Nanobody mutations against a Nitrospirales Fe-S cluster protector protein

Target, the Fe-S cluster protector protein from Nitrospirales: MAMELCSKCGKPGEPVEEPLYMGKIEPLIKANVCLPCWTEWTNMRVMVINELRLNLGDPSGREQLKQQMWTFLNLPKDE

Starting nanobody, numbered sequentially along the chain: EVQLVESGGGLVQPGGSLRLSCAASGVTSSSYAMGWFRQAPGKGREFVATHLTVNGLGRTNYADSVKGRFTISRDNAGNSVYLQMNSLRAEDTAVYYCLFKDFWLVSDNEKYSYWGQGTQVTVSS

Co-folded model of the target and the binder:
Amino acid sequence: MAMELCSKCGKPGEPVEEPLYMGKIEPLIKANVCLPCWTEWTNMRVMVINELRLNLGDPSGREQLKQQMWTFLNLPKDE
Amino acid sequence: EVQLVESGGGLVQPGGSLRLSCAASGVTSSSYAMGWFRQAPGKGREFVATHLTVNGLGRTNYADSVKGRFTISRDNAGNSVYLQMNSLRAEDTAVYYCLFKDFWLVSDNEKYSYWGQGTQVTVSS
């Protein structure tokens, strides 16, 4: 079923159906982000890691990547 | 629970204008969208325009078919949105529905989206 509105693009879109392995935040992503916008994030993710020189073996690097994703996808921040 | 009241529909000639309103009550979220979808006879419901407020920032989006002719706006004092429809065409004839979507709600026990009852817009000579 198409989602009514995506938080990023503000338009209806195909939902993300495949597992994301994002733990507790995965339901929020799937409820609010359409597949095209998620795909844009996956492409942007590579550049964010390179530009910020993130070490994903380190918790602080993973947290910083999550914060960039949150902002990019326009997700509510009180969580 | 969120309740939506739409108004402003009517009959108008091609090239004319109408302004739709949707007032929301019972809103408790600070991150939500309100917007407009429409349904012409024999067709599915189609996206028209949205106003999103997330983390205190507002954005607007439009279907390509209405860009430059329709403008969505929000009343900051209330939880109301408006759709100014200019340069109306016969193909804009439809029932227009207001949508409210709460971006915080992820539980099956809570509604994520609320729809108005619809208001008829007819563009005819």
């Amino acid at each position: 079923m198409a989602m009514e509105l995506c938080s990023k693009c503000g338009k209806p879109g195909e939902p993300v159906e495949e597992p994301l392995y994002m733990g507790k935040i995965e339901p929020l992503i799937k409820a609010n982000v359409c597949l095209p916008c998620w795909t844009e994030w996956t492409n942007m993710r590579v550049m964010v890691i390179n530009e910020l020189r993130l070490n994903l073996g380190d918790p602080s690097g993973r947290e910083q990547l999550k914060q960039q994703m949150w902002t990019f996808l326009n997700l509510p921040k009180d969580e | 629970e969120v309740q939506l009241v739409e108004s402003g529909g009517g009959l108008v000639q091609p090239g004319g204008s109408l302004r739709l309103s949707c007032a929301a009550s019972g809103v408790t979220s600070s991150s939500y969208a309100m917007g407009w979808f429409r349904q012409a006879p024999g067709k599915g419901r189609e996206f028209v325009a949205t106003h999103l407020t997330v983390n205190g920032l507002g954005r607007t989006n439009y279907a390509d078919s209405v860009k430059g002719r329709f403008t969505i706006s929000r009343d900051n004092a209330g939880n109301s949105v408006y759709l100014q429809m200019n340069s109306l065409r016969a193909e804009d004839t439809a029932v227009y529905y207001c949508l409210f979507k709460d971006f915080w709600l992820v539980s099956d026990n809570e509604k994520y989206s609320y729809w108005g009852q619809g208001t008829q817009v007819t563009v005819s000579s």

All structures and binding effects described here are computed predictions, and none has been measured.

Step 1. Ser31Thr, in CDR1, is predicted to diminish binding. Serine only grazes the target's Pro76, and the threonine variant cannot be placed reliably on the target. So marginal a contact does little to explain the loss, and the starting design remains the parent.

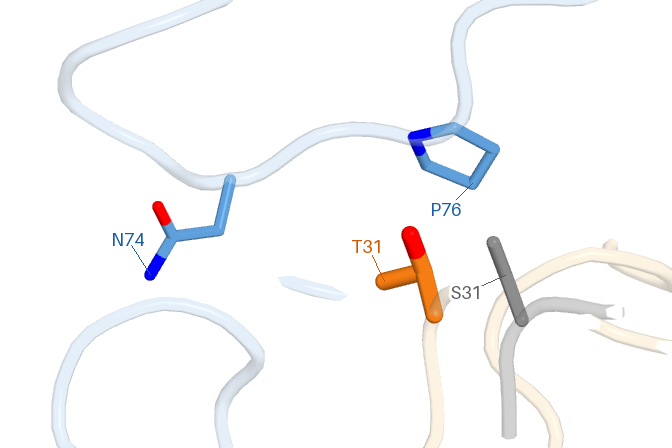
Ser31Thr near the target's Asn74 and Pro76, with the old side chain in gray, the new one in orange and target residues in blue. Here and below, any dashes link polar atoms that lie close in one sampled model; a bond that most other predictions lack is treated as absent in the text.

Step 2. Phe103Pro, in CDR3, scores far below the parent. Phenylalanine rests against the target's Ser7, Asn32 and Pro76, and its backbone hydrogen-bonds to that asparagine. With proline, no dependable binding mode emerges. Proline removes the large hydrophobic side chain and constrains the backbone, and either could matter.

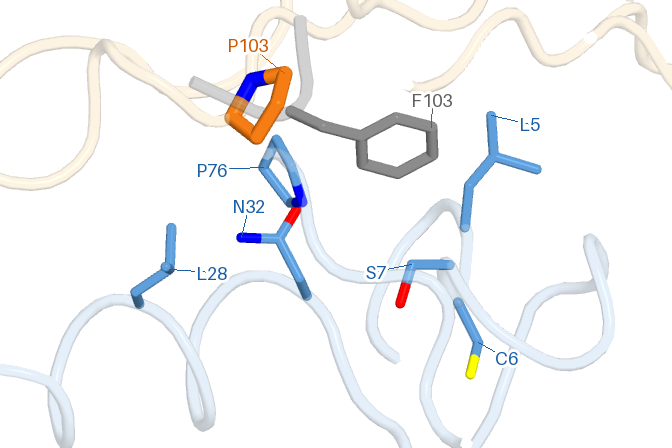
Phe103Pro with target residues including Ser7, Asn32 and Pro76.

Step 3. Thr50Ile, in CDR2, is predicted to diminish binding. Both side chains lie against the target's Leu5, but contacts shift around them. Although the binder gains some elsewhere, its Phe47 loses the target's Leu5 and Lys11, and its Leu52 loses Ser7. The larger isoleucine may crowd its neighbors.

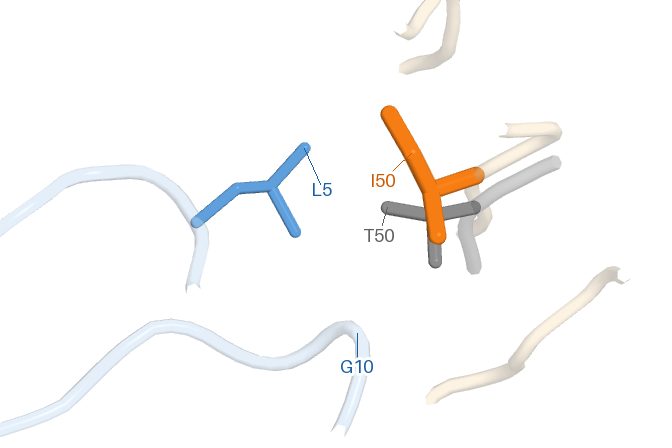
Thr50Ile beside the target's Leu5 and Gly10.

Step 4. Phe103Thr scores far below the parent, and where this variant sits on the target is uncertain. Threonine keeps an ordinary backbone, so proline's rigidity is probably not the whole story at this position. Both replacements are short, which suggests that the site between the target's Ser7, Asn32 and Pro76 needs hydrophobic bulk.

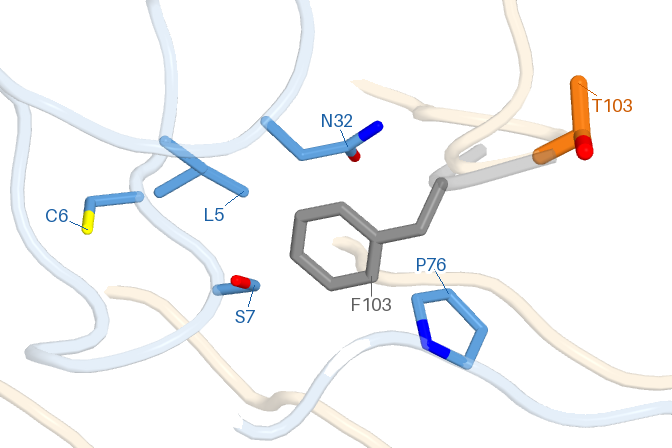
Phe103Thr with the target's Leu5, Cys6, Ser7, Asn32 and Pro76.

Step 5. Together, Asn55Tyr and Arg59Lys in CDR2 are predicted to diminish binding sharply. In the parent, Asn55 hydrogen-bonds to the target backbone at Leu75 and Lys77, while Arg59 does so at Lys8. The double mutant yields no trustworthy complex, and this step cannot divide the blame.

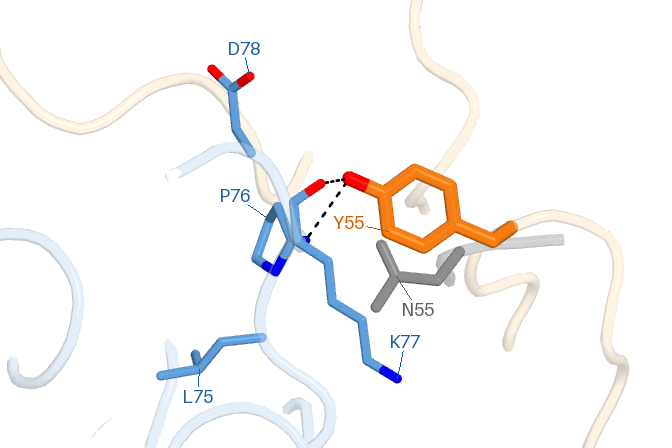
Asn55Tyr beside the target's Leu75, Pro76, Lys77 and Asp78.

Step 6. Trp104Leu, in CDR3, is predicted to boost binding. Tryptophan spreads along the target's Pro76, Lys77, Asp78 and Glu79, whereas leucine touches only Pro76. Meanwhile, the binder's Lys101 gains a hydrogen bond to the target's Leu5 backbone. Perhaps leucine keeps the useful nonpolar contact without laying a large ring over charged residues. This variant becomes the parent.

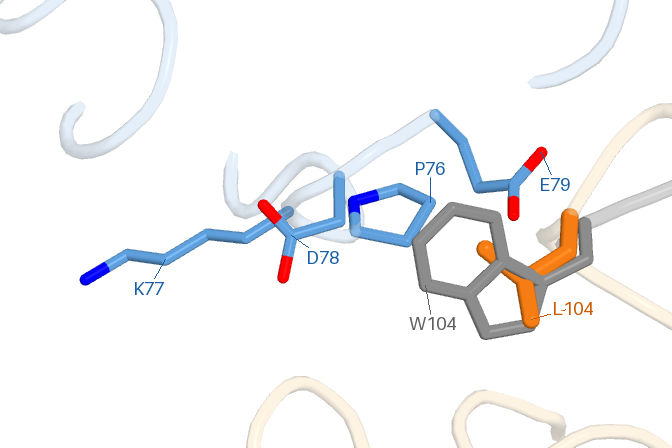
Trp104Leu alongside the target's Pro76, Lys77, Asp78 and Glu79.

Step 7. Combining Val54Arg in CDR2 with Leu104Ile in CDR3 gives a design that scores far below the parent. Val54 normally sits against the target's Asn74 and Leu104 against Pro76, but the variant has no reliable placement. Either the long, charged arginine or isoleucine's different branching could be responsible.

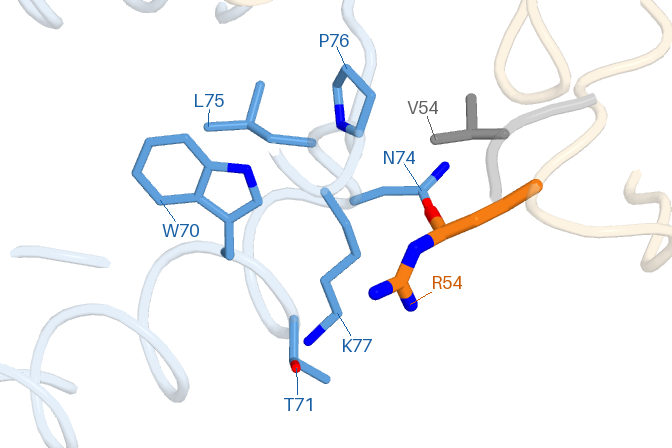
Val54Arg with target residues including Asn74, Leu75, Pro76 and Lys77.

Step 8. Lys101Ser, in CDR3, is predicted to diminish binding greatly. Lysine lies along the target's Leu5 and hydrogen-bonds to the backbone of both Leu5 and Ala31. The serine variant gives no convincing complex, probably because its side chain is too short to bridge those parts of the target.

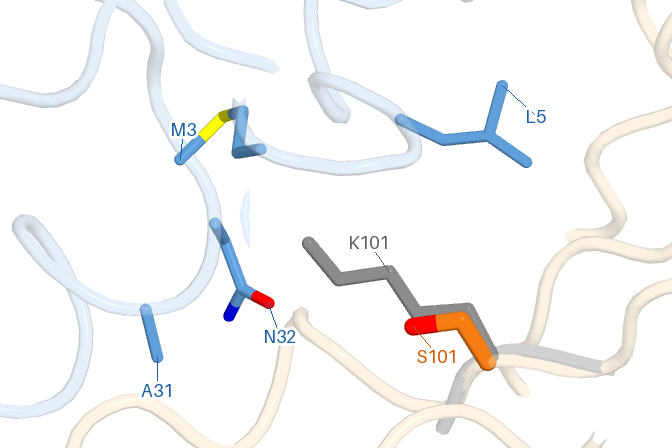
Lys101Ser, laid onto the parent's pose, with the target's Met3, Leu5, Ala31 and Asn32.

Step 9. Tyr112Gln, also in CDR3, scores above the parent. Tyrosine makes no consistent contact, while glutamine hydrogen-bonds to the target's Asn32. The binder's Val106 also picks up the target's Ala31, although Ser113 loses its hydrogen bond to the target's Glu4. A flexible amide seems well suited to pairing with asparagine, and Gln112 is carried forward with Leu104.

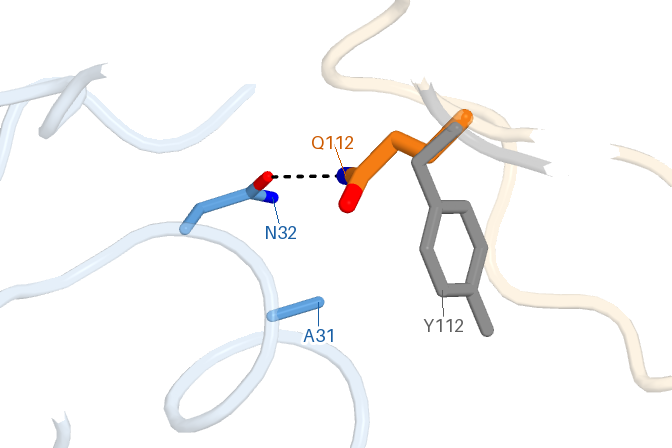
Tyr112Gln next to the target's Ala31 and Asn32.

Step 10. On its own, Asn55Tyr is predicted to diminish binding sharply. Asparagine hydrogen-bonds to the target's Leu75 and Lys77 backbone and nestles against Pro76 and Lys77. Tyrosine keeps no lasting contact, presumably because its ring cannot reproduce the compact amide's geometry. This mutation could therefore account for step 5, though the effect of Arg59Lys remains unknown.

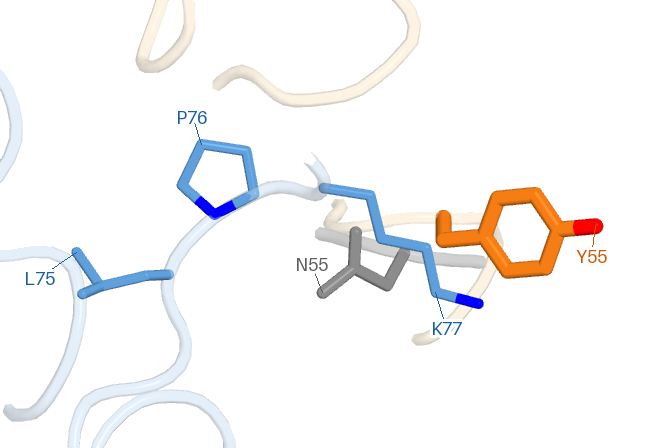
Asn55Tyr with the target's Leu75, Pro76 and Lys77.

Step 11. The CDR3 pair Gln112Tyr and Ser113Asn scores far below the parent. Position 112 trades its hydrogen bond with the target's Asn32 for one with the Ala2 backbone, and position 113 merely brushes the target's Glu4 either way. The binder's Thr50 also loses a hydrogen bond to the target's Gly10 backbone. Undoing step 9 probably contributes, but Asn113 may too.

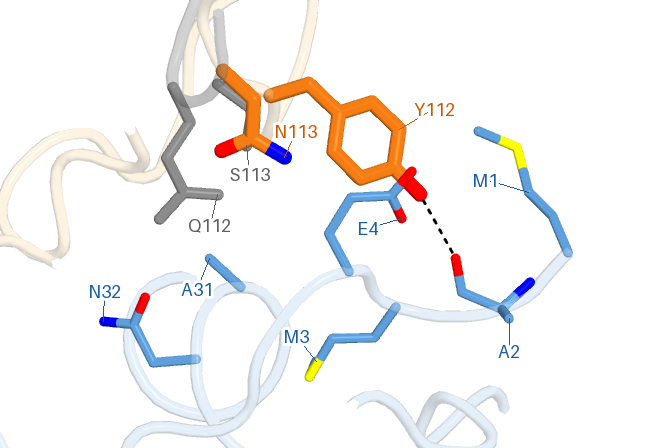
Gln112Tyr and Ser113Asn with target residues including Ala2, Glu4 and Asn32.

Step 12. Tried again on the current parent, Phe103Thr is predicted to diminish binding greatly. As before, no dependable complex forms in the model. Leu104 and Gln112 apparently cannot make up for losing phenylalanine's packing against the target's Ser7, Asn32 and Pro76.

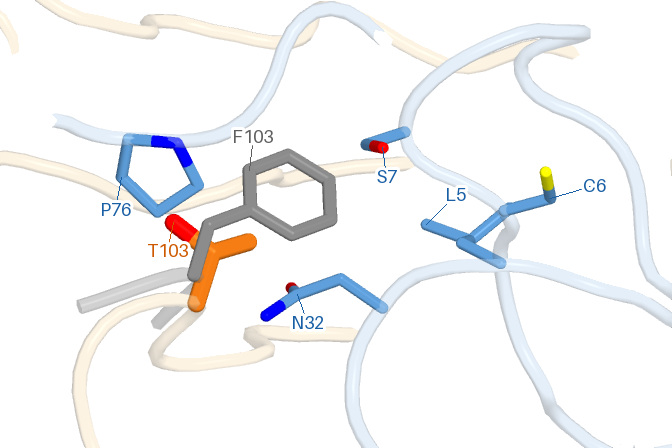
Phe103Thr amid the target's Leu5, Cys6, Ser7, Asn32 and Pro76.

Step 13. Arg59Tyr scores about level with the parent. Here arginine leans on the target's Asn74, and tyrosine does the same. That suggests a large side chain can serve without a positive charge. With no clear gain, Arg59 stays.

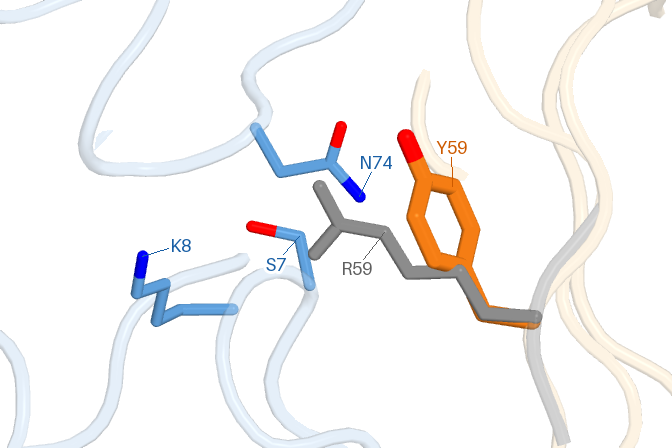
Arg59Tyr near the target's Ser7, Lys8 and Asn74.

Step 14. Gln112His is predicted to diminish binding. The hydrogen bond to the target's Asn32 disappears, histidine only skims Ala31, and the binder's Val106 loses its own contact with that alanine. Histidine can form hydrogen bonds, but like tyrosine it holds its polar atoms on a ring, which seems a poorer fit here than glutamine's flexible arm.

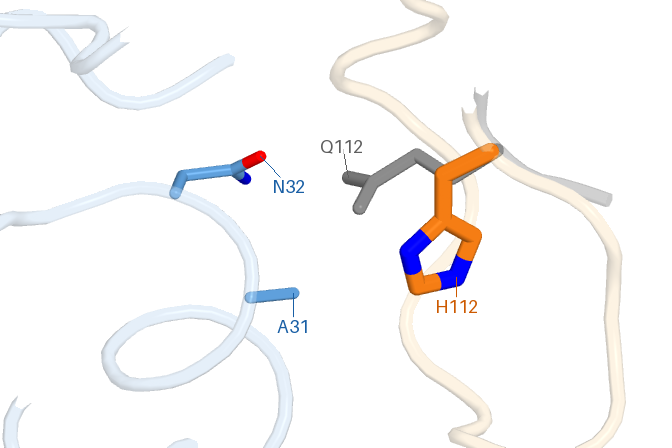
Gln112His beside the target's Ala31 and Asn32.

Step 15. Phe103Leu leaves predicted binding about unchanged. Leucine keeps the backbone hydrogen bond and packing with the target's Asn32, but gives up Ser7 and Pro76, and the binder's Ser31 now meets that proline. Set against proline and threonine, this suggests that position 103 needs a sizable hydrophobic side chain, though not necessarily an aromatic one. The parent keeps Phe103.

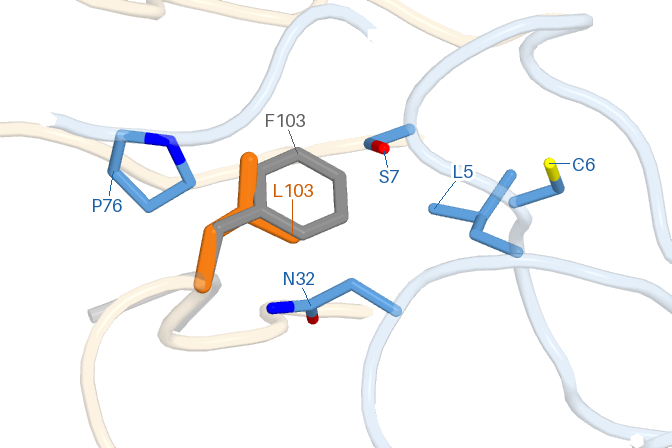
Phe103Leu with the target's Leu5, Cys6, Ser7, Asn32 and Pro76.

Step 16. With Leu52Phe in CDR2, the design scores below the parent. Leucine touches the target's Ser7 and Gly10, while phenylalanine retains only Gly10. The binder's Thr50 swaps its hydrogen bond to that glycine's backbone for simple packing, and its Asn61 no longer rests on the glycine. The ring may be too bulky to sit snugly against this loop.

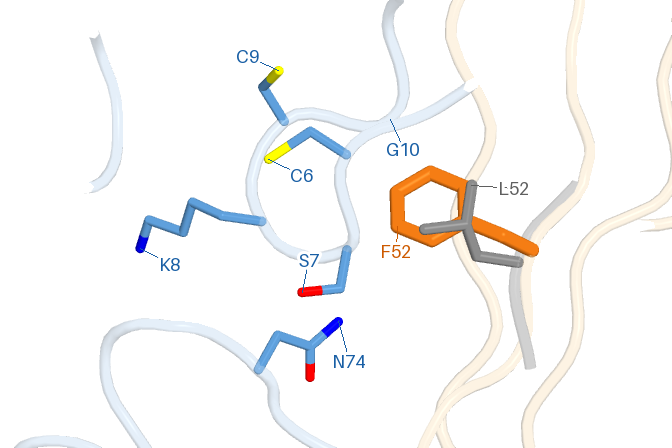
Leu52Phe against the target's Cys6 to Gly10 stretch and Asn74.

Step 17. Tyr32Asn and Ala33Gly, made together in the binder's CDR1, are predicted to boost binding. Binder position 32 has no consistent target contact before or after, and position 33 only grazes the target's Leu5. The differences appear elsewhere: the binder's Lys101 and Phe103 now press against Leu5, while Phe47 lets go of it. Smaller CDR1 residues may give CDR3 room to settle, but neither mutation can be credited alone. Both are kept.

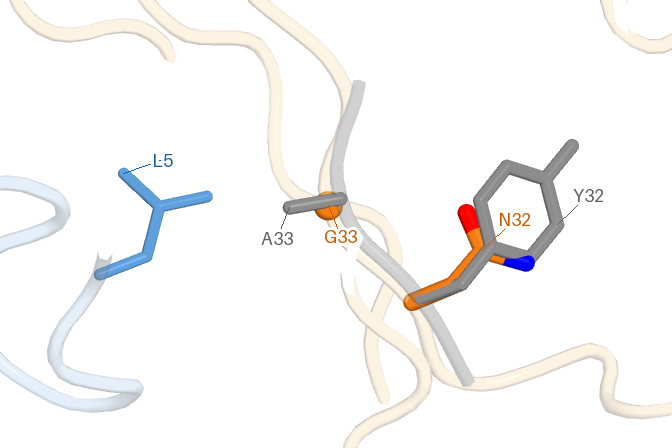
Tyr32Asn and Ala33Gly near the target's Leu5.

The best design overall carries Tyr32Asn, Ala33Gly, Trp104Leu and Tyr112Gln. It scores far above the starting nanobody, and its interface is modelled with confidence.

Final sequence: EVQLVESGGGLVQPGGSLRLSCAASGVTSSSNGMGWFRQAPGKGREFVATHLTVNGLGRTNYADSVKGRFTISRDNAGNSVYLQMNSLRAEDTAVYYCLFKDFLLVSDNEKQSYWGQGTQVTVSS

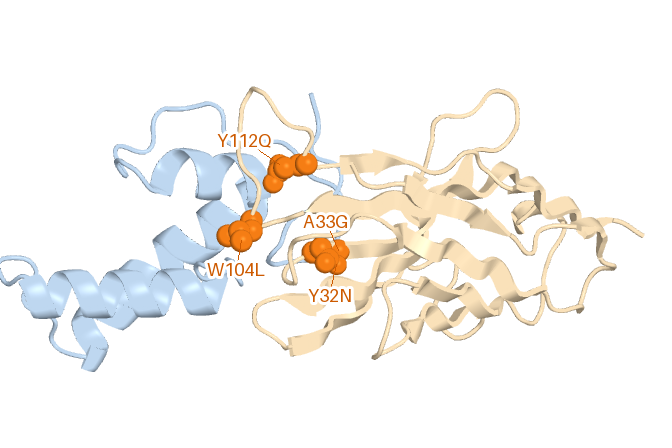
The whole final complex, with the target in pale blue, the binder in pale orange and side chains that differ from the start as orange spheres.

For this target, the predictions favor hydrophobic cover over Leu5 and Pro76, together with well-placed hydrogen bonds to exposed backbone and to the target's Asn32. In CDR3, that means a long lysine at 101 reaching the target's Leu5 and Ala31, phenylalanine or leucine at 103, leucine rather than tryptophan at 104, and glutamine at 112. In CDR2, they favor the compact amide of Asn55 against the target's Leu75 to Lys77 backbone, and the modestly sized Thr50 and Leu52 beside its Leu5 to Gly10 loop. Position 59 accepts arginine or tyrosine, and CDR1 does better with asparagine and glycine together at 32 and 33. The binder's Phe37 and Phe47 on the target's Pro12, and Val106 on Pro27, Leu28 and Ala31, also contribute to the modelled interface but are never varied.

The predictions argue against short side chains at binder positions 101 and 103, aromatic rings at 52, 55 and 112, isoleucine at 50, threonine at 31, and the combination of Arg54 with Ile104. Extra bulk brings no predicted gain in these steps, and shape and reach appear to matter more.